# Mutating a nanobody against CutA

The target was the divalent-cation tolerance protein CutA. The nanobody's site on it spanned two helical stretches, several strands and a loop running out of one of the helices.

Target sequence: MEYIVIFATTPIEDGKKIAKHLIEGKTAVCVNVIPKVYSIFWWEGKIEECDEALLVIKTEKTRLDEVINSIKDIHPYEVPEIIAVSIIGGNKKYLDWLTESLAL

Starting nanobody: EVQLVESGGGLVQPGGSLRLSCAASGFAIKGNTTIGWVRRAPGKGEELVARIHPFSGTTSYADSVKGRFTISADISKNTAYLQMNSLRVEDTAVYYCAKFRRLMPGDFITIEYWGQGTLVTVSS

The predicted pose of the binder on its target:
């Protein structure tokens, strides 16, 4: 089984609500919410800055499209940041728990 | 075809209440749909009155209406509402339902679709 971490940013007030939505929908098993990050980015030729929440979403690689679509269905931005990286390894019991939890 | 159809406007005395409705068609009000109300009073420009993000329940209000107006949305009826209490003469305006858009973090919130407007007149 291949596992991934998905990173997504949200308005601060929406982070926990979106995390719960993903868990309740069984597209992800564990979501950490970092309640405040500073987002610094280029927009229309200028550097912009704002505060956001950061979601750290753990799931199976096969759930990536479901997670992306689930976030897009409720996210206040038209183009939300949703990017994934592979988990190359980890605590076997934790990773087994991810698979078992998604199977329920 | 996208339409936003307002109703519930009319003549009311100061201190009174009205409830505006906005029926949407041509799109669904979903968890990600920011919808709200803008007004134009005589001799004034546009003022953002209220908006709501239905999934989170997050609301925003103009300072001039805080504590008196309440916005809500009913996804099952594809309708947004503005409850206006303790109305004042300065609330007299044409009220437009609007579907808002926000592209990315820090972006200026813009209006994607406008309704036709409903007149609210507050006078003795």

All structures and binding effects described here were computed, not measured. Numbering is sequential along each chain and follows no antibody scheme. Each variant was built on the current lead, meaning the best design up to that point, and compared with it.

## CDR2 and CDR3

The first mutation was P54V, at a CDR2 proline with no steady target contact. Afterwards, the nanobody was predicted to hold CutA far more tightly, and this variant became the current lead. V54 made no steady contact either, and binder L103 lost a backbone hydrogen bond to target E78, so the contacts did not explain the gain. Removing proline may have let CDR2 settle more comfortably.

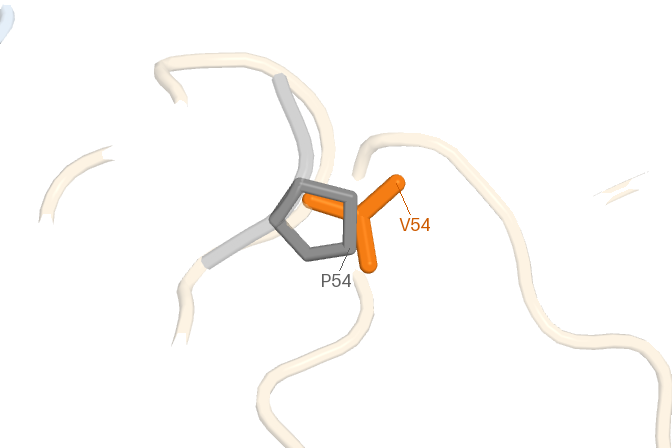
P54V is shown with the old side chain gray and the new one orange; target residues, blue in the other close-ups, are too distant to be drawn. Here and below, any dashes link polar atoms that lie close in one sampled model; the description keeps to bonds found in a majority of the models.

M104I/P105F changed two CDR3 residues: M104 had rested on target F41 and W43, and P105 on target F41, C50, E52 and Y77. The nanobody ended up binding worse in the prediction, and the pair was dropped. I104 kept only W43 and F105 lost Y77, although neighboring binder residues gained contacts. The bulkier ring may have fitted poorly, but neither mutation was tested alone.

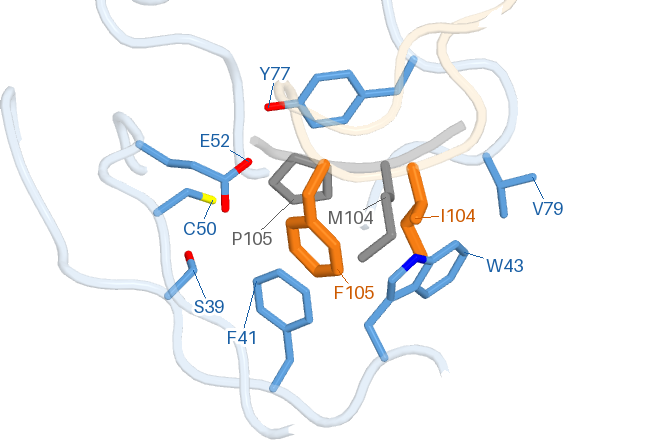
M104I/P105F is shown with target F41, W43, C50, E52 and Y77.

L103F/F108Y replaced a leucine lying against target W43 and E78 and a phenylalanine touching target W43 and E48. Predicted recognition continued essentially unaltered, and the lead stayed. F103 kept the leucine's partners and made backbone hydrogen bonds with target E78 and V79, while Y108 had no steady contact. Either both changes mattered little or they offset each other.

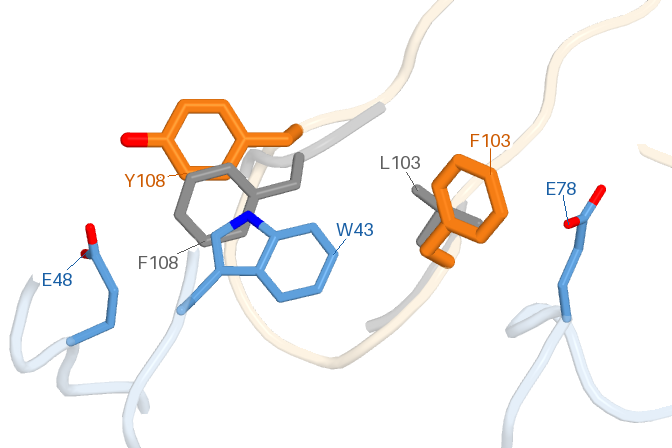
L103F/F108Y is shown with target W43, E48 and E78.

F55N/R101N altered binder F55, which sat against target K17, I18, H21 and I74, and binder R101, which formed a salt bridge with target E78. Predicted affinity decreased sharply, and the variant was discarded. It could not be placed reliably on CutA, so its contacts were unknown. Asparagine offers neither a broad nonpolar face nor a positive charge, and either loss could have been responsible.

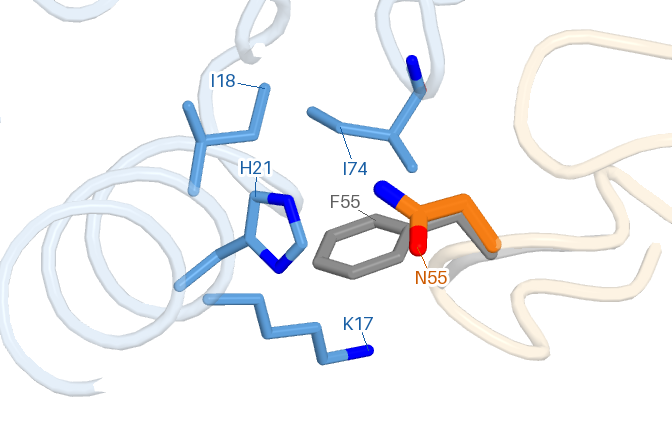
F55N is shown laid onto the earlier design's pose, with target K17, I18, H21 and I74.

T34I/L103V/M104V combined a CDR1 position lacking steady contact with L103, on target W43 and E78, and M104, on target F41 and W43. Its affinity was estimated to be higher, making it the current lead, with P54V retained. I34 now reached target P76, both valines kept their predecessors' partners, and V103 made a backbone hydrogen bond with target V79. The added nonpolar contact may have helped, as may valine's preference for an extended backbone.

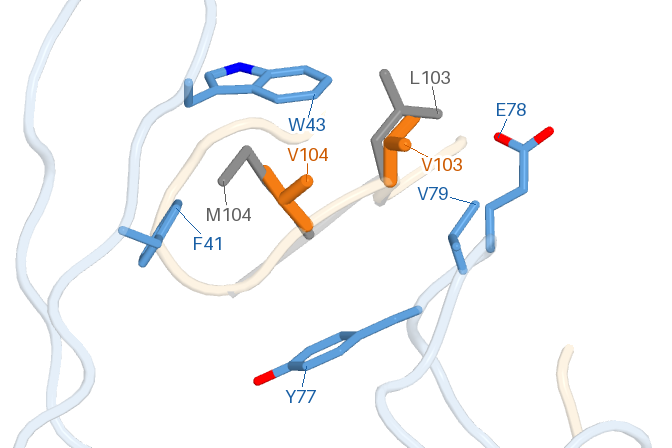
L103V/M104V is shown with target F41, W43, Y77, E78 and V79.

## The strand face and the helix beside CDR2

P105A trimmed the proline that touched target F41, E52 and Y77. It did not appreciably alter predicted binding and was not kept. Alanine reached the same residues, while binder V103 gained a backbone hydrogen bond with target E78 and binder V104 lost target F41. The proline ring was apparently dispensable.

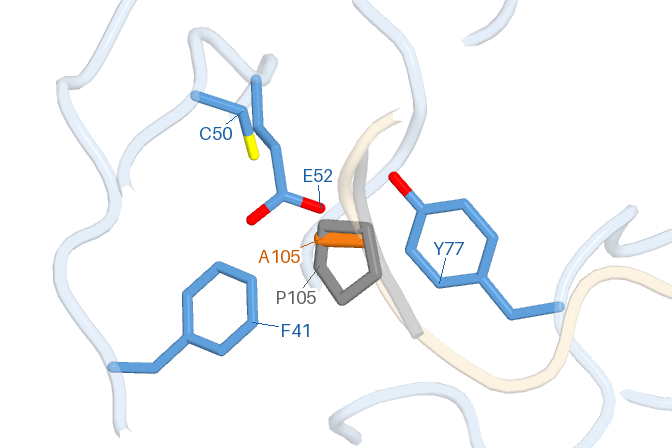
P105A is shown with target F41, C50, E52 and Y77.

T58S removed a methyl group from a CDR2 threonine that leaned on target E13. The modelled nanobody held on about as tightly as the current lead, which stayed in place. S58 hydrogen-bonded to target D14 instead, probably an even exchange of small interactions.

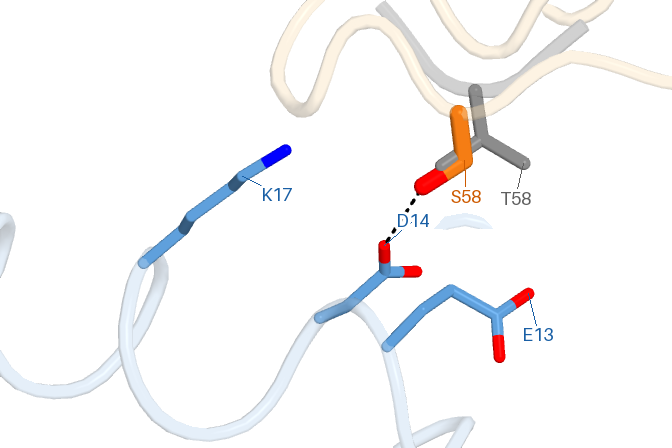
T58S is shown with target E13, D14 and K17.

Next came H53Y/P105R/F108L. Binder H53 had touched target P76 and hydrogen-bonded to the backbone of target I74, P105 had lain on target F41, E52 and Y77, and F108 on target W43 and E48. Computed binding ended up about as before, and the lead was unchanged.

Y53 kept the histidine's contacts and added target D14. R105 formed salt bridges with target E52 and E81 and a hydrogen bond to target T9. However, L108 had no steady contact, and binder I34, T58 and V104 lost packing, so gains and losses may have cancelled.

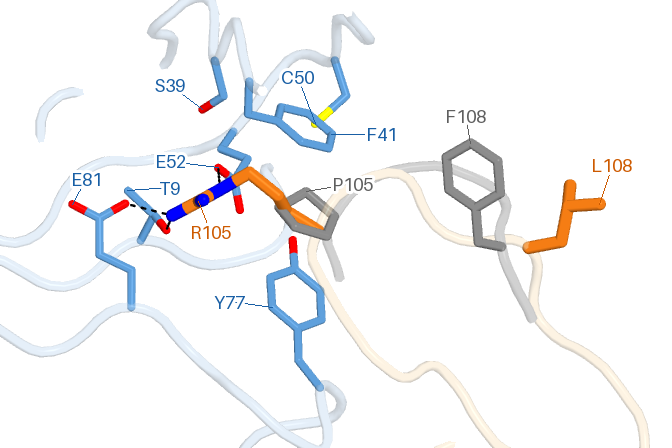
P105R/F108L is shown with target T9, F41, E52, Y77 and E81.

S56E replaced a CDR2 serine that hydrogen-bonded to target D14 and, through its backbone, to target K17. Recognition was predicted to deteriorate, so the serine stayed. E56 lay against K17 but made neither bond, although binder T58 gained one to K17. The longer side chain probably could not reproduce serine's geometry, and it brought a negative charge near D14.

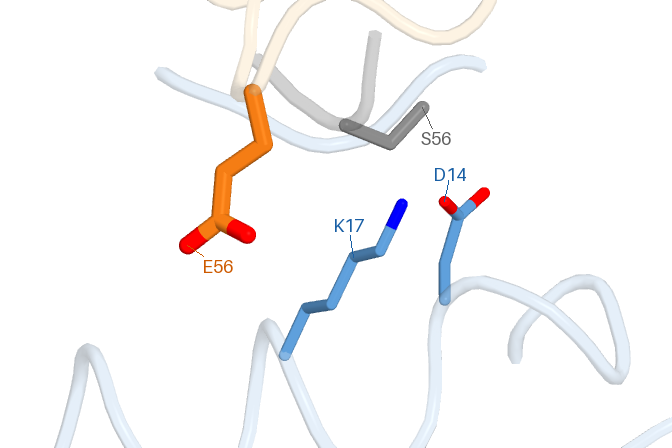
S56E is shown with target D14 and K17.

S56K put the opposite charge in place of that serine, the partner of target D14 and K17. Relative to the current lead, computed affinity decreased greatly, and the mutation was rejected. No trustworthy bound arrangement emerged. Since both charges lost ground, the likeliest reading was that this position needed a short hydrogen-bonding residue.

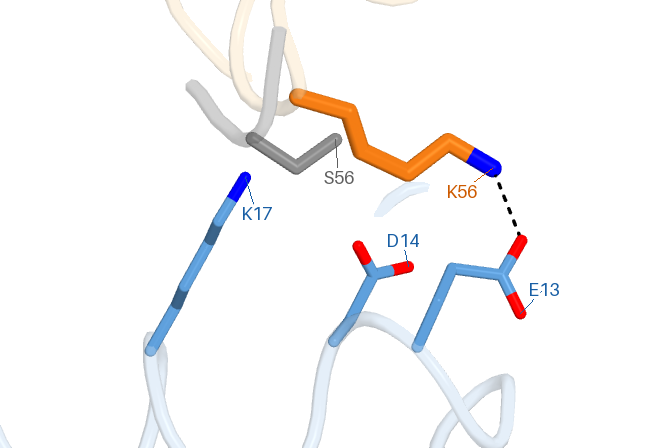
S56K is shown with target E13, D14 and K17.

## Along the target loop from P76 to V79

G31D/R102Y changed a CDR1 glycine that grazed target D73 and I74, plus a CDR3 arginine that lay on target Y77 and paired its backbone with that of target E78. The variant's affinity was estimated to be lower than the lead's, and it was set aside. D31 touched I74, while Y102 kept the arginine's contacts and added target P76. These contacts did not explain the loss, though both mutations made the nanobody more negative beside an acidic surface.

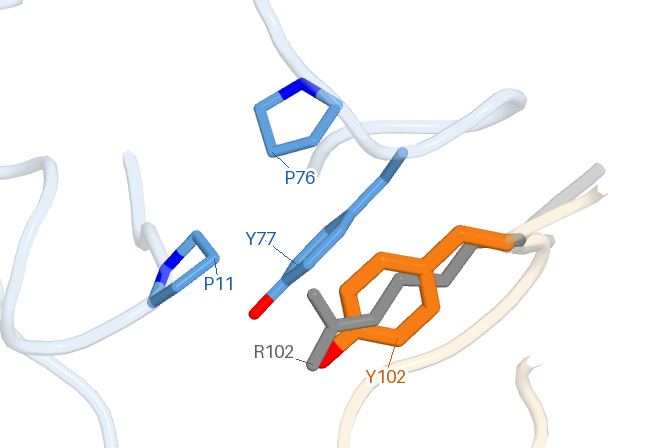
R102Y is shown with target P11, P76 and Y77.

I34T/R102Y/P105A reverted the isoleucine that touched target P76 and again replaced R102, on target Y77 and E78, and P105, on target F41, E52 and Y77. The combination reduced predicted binding and was not carried forward. T34 only brushed P76, Y102 again added P76, and A105 kept the proline's partners. Because P105A alone had been neutral, suspicion fell on the other two. R102Y had now appeared in two weaker variants, but never by itself.

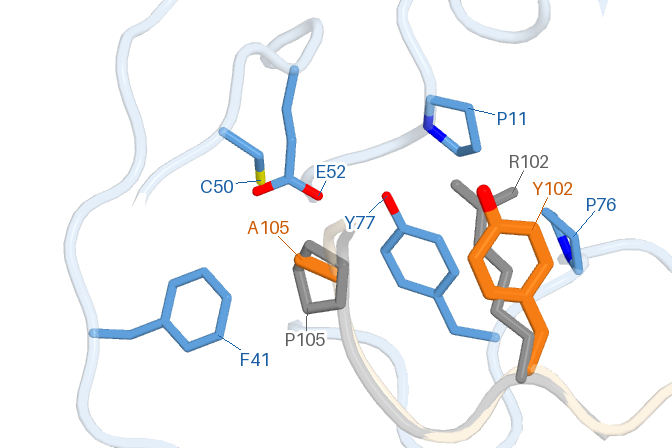
R102Y/P105A is shown with target F41, E52, P76 and Y77.

V103I enlarged a valine that touched target W43 and E78 and shared a backbone hydrogen bond with target V79. The nanobody was expected to hold on about as tightly as before, so valine remained. I103 kept W43 and the backbone bond but lost the packing on E78. The exact nonpolar side chain seemed to matter little here.

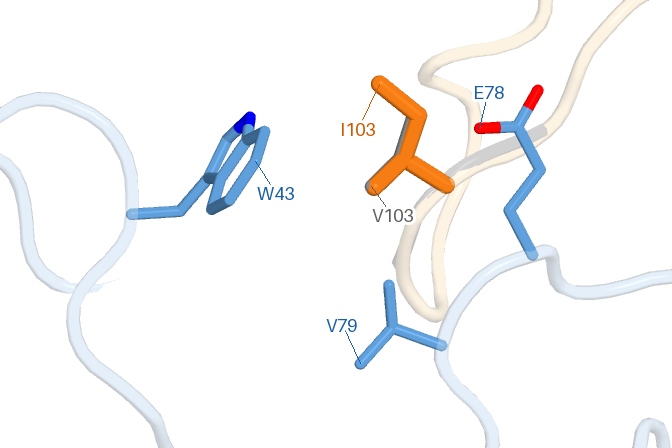
V103I is shown with target W43, E78 and V79.

## The CDR3 tip and the rim of the site

G57E/P105K changed a CDR2 glycine with no steady contact and the proline on target F41, E52 and Y77. The nanobody ended up binding better in the prediction, and both mutations joined the current lead. E57 made no steady contact. K105 kept the proline's partners, added target C50 and formed salt bridges with target E52 and E81. Binder F108 took over from V104 on target F41, and binder V103 gained a backbone bond with target E78.

Lysine's hydrocarbon stem and charged tip plausibly suited this mix of aromatic and acidic residues. Still, it was not tested apart from G57E, and arginine had made the same bridges without a net gain in a different combination.

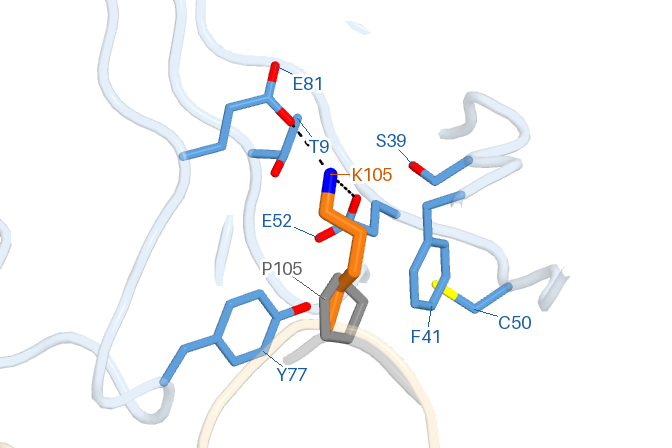
P105K is shown with target F41, C50, E52, Y77 and E81.

G31N added a side chain where glycine had only skimmed target D73 and I74. Recognition was predicted to continue much as before, and the lead kept glycine. N31 rested on I74, a contact that apparently added little.

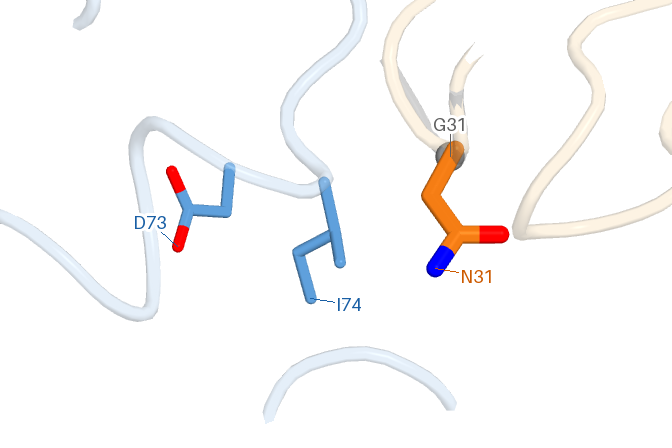
G31N is shown with target D73 and I74.

R101Y/G106N/F108L replaced the arginine salt-bridged to target E78, a glycine in faint contact with target F41 and C50, and the phenylalanine on target F41, W43 and E48. Modelled affinity decreased steeply, and the lead stood. Y101 still touched E78 but had no salt bridge, N106 lay against F41 and W43, and L108 had no steady contact. Losing the contacts at 108 had been tolerated in other combinations, which pointed toward the missing salt bridge, though G106N could also have strained the loop.

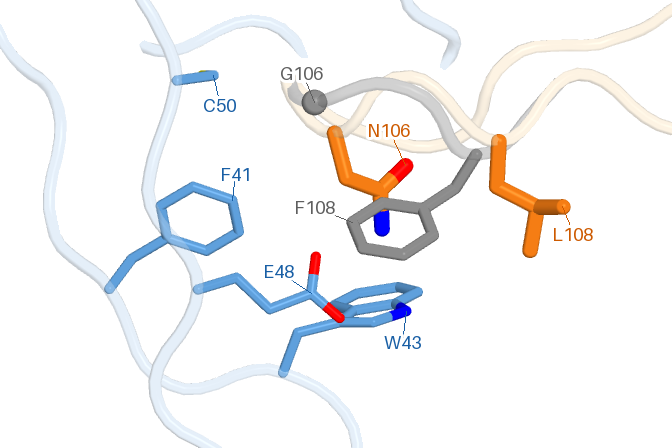
G106N/F108L is shown with target F41, W43, E48 and C50.

## The interface as a whole

The best design carried T34I/P54V/G57E/L103V/M104V/P105K and was predicted to bind far better than the starting nanobody, with a confidently modelled interface.

Final sequence: EVQLVESGGGLVQPGGSLRLSCAASGFAIKGNTIIGWVRRAPGKGEELVARIHVFSETTSYADSVKGRFTISADISKNTAYLQMNSLRVEDTAVYYCAKFRRVVKGDFITIEYWGQGTLVTVSS

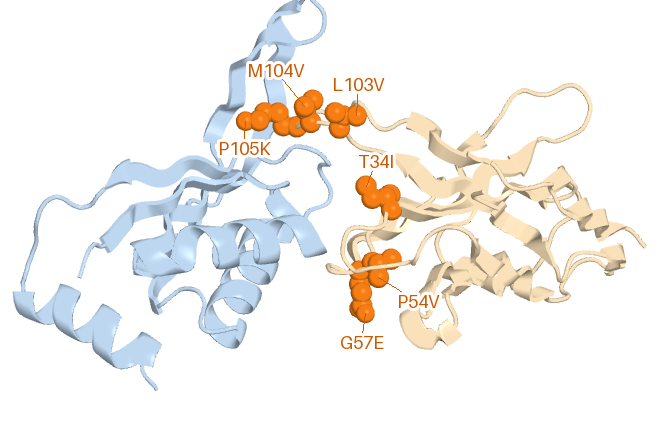
The final complex is shown with CutA pale blue, the nanobody pale orange and the side chains that differ from the start as orange spheres.

On CutA's helices, the predictions favored keeping a large nonpolar side chain at binder position 55 and a small hydrogen-bonding serine at 56. Binder N32 and H53 bonded to the target backbone, although N32 was never varied. Valine was strongly preferred over proline at 54 despite making no steady contact, the only gain traced to a single mutation.

Along the target's loop and strands, the favored designs had positive CDR3 side chains: R101 for target E78, R102 against target Y77, and K105 for target E52 and E81. They also paired the backbone of binder residues 102 and 103 with target E78 and V79, and placed nonpolar I34 on target P76 and V104 and F108 on target W43. Binder positions 58 and 103 tolerated conservative swaps.

The predictions argued most directly against long charged residues at binder position 56. On the less certain evidence of combined mutations, they also disfavored a small polar residue at 55, a bulky aromatic at 105, and giving up the arginine at 101 or 102.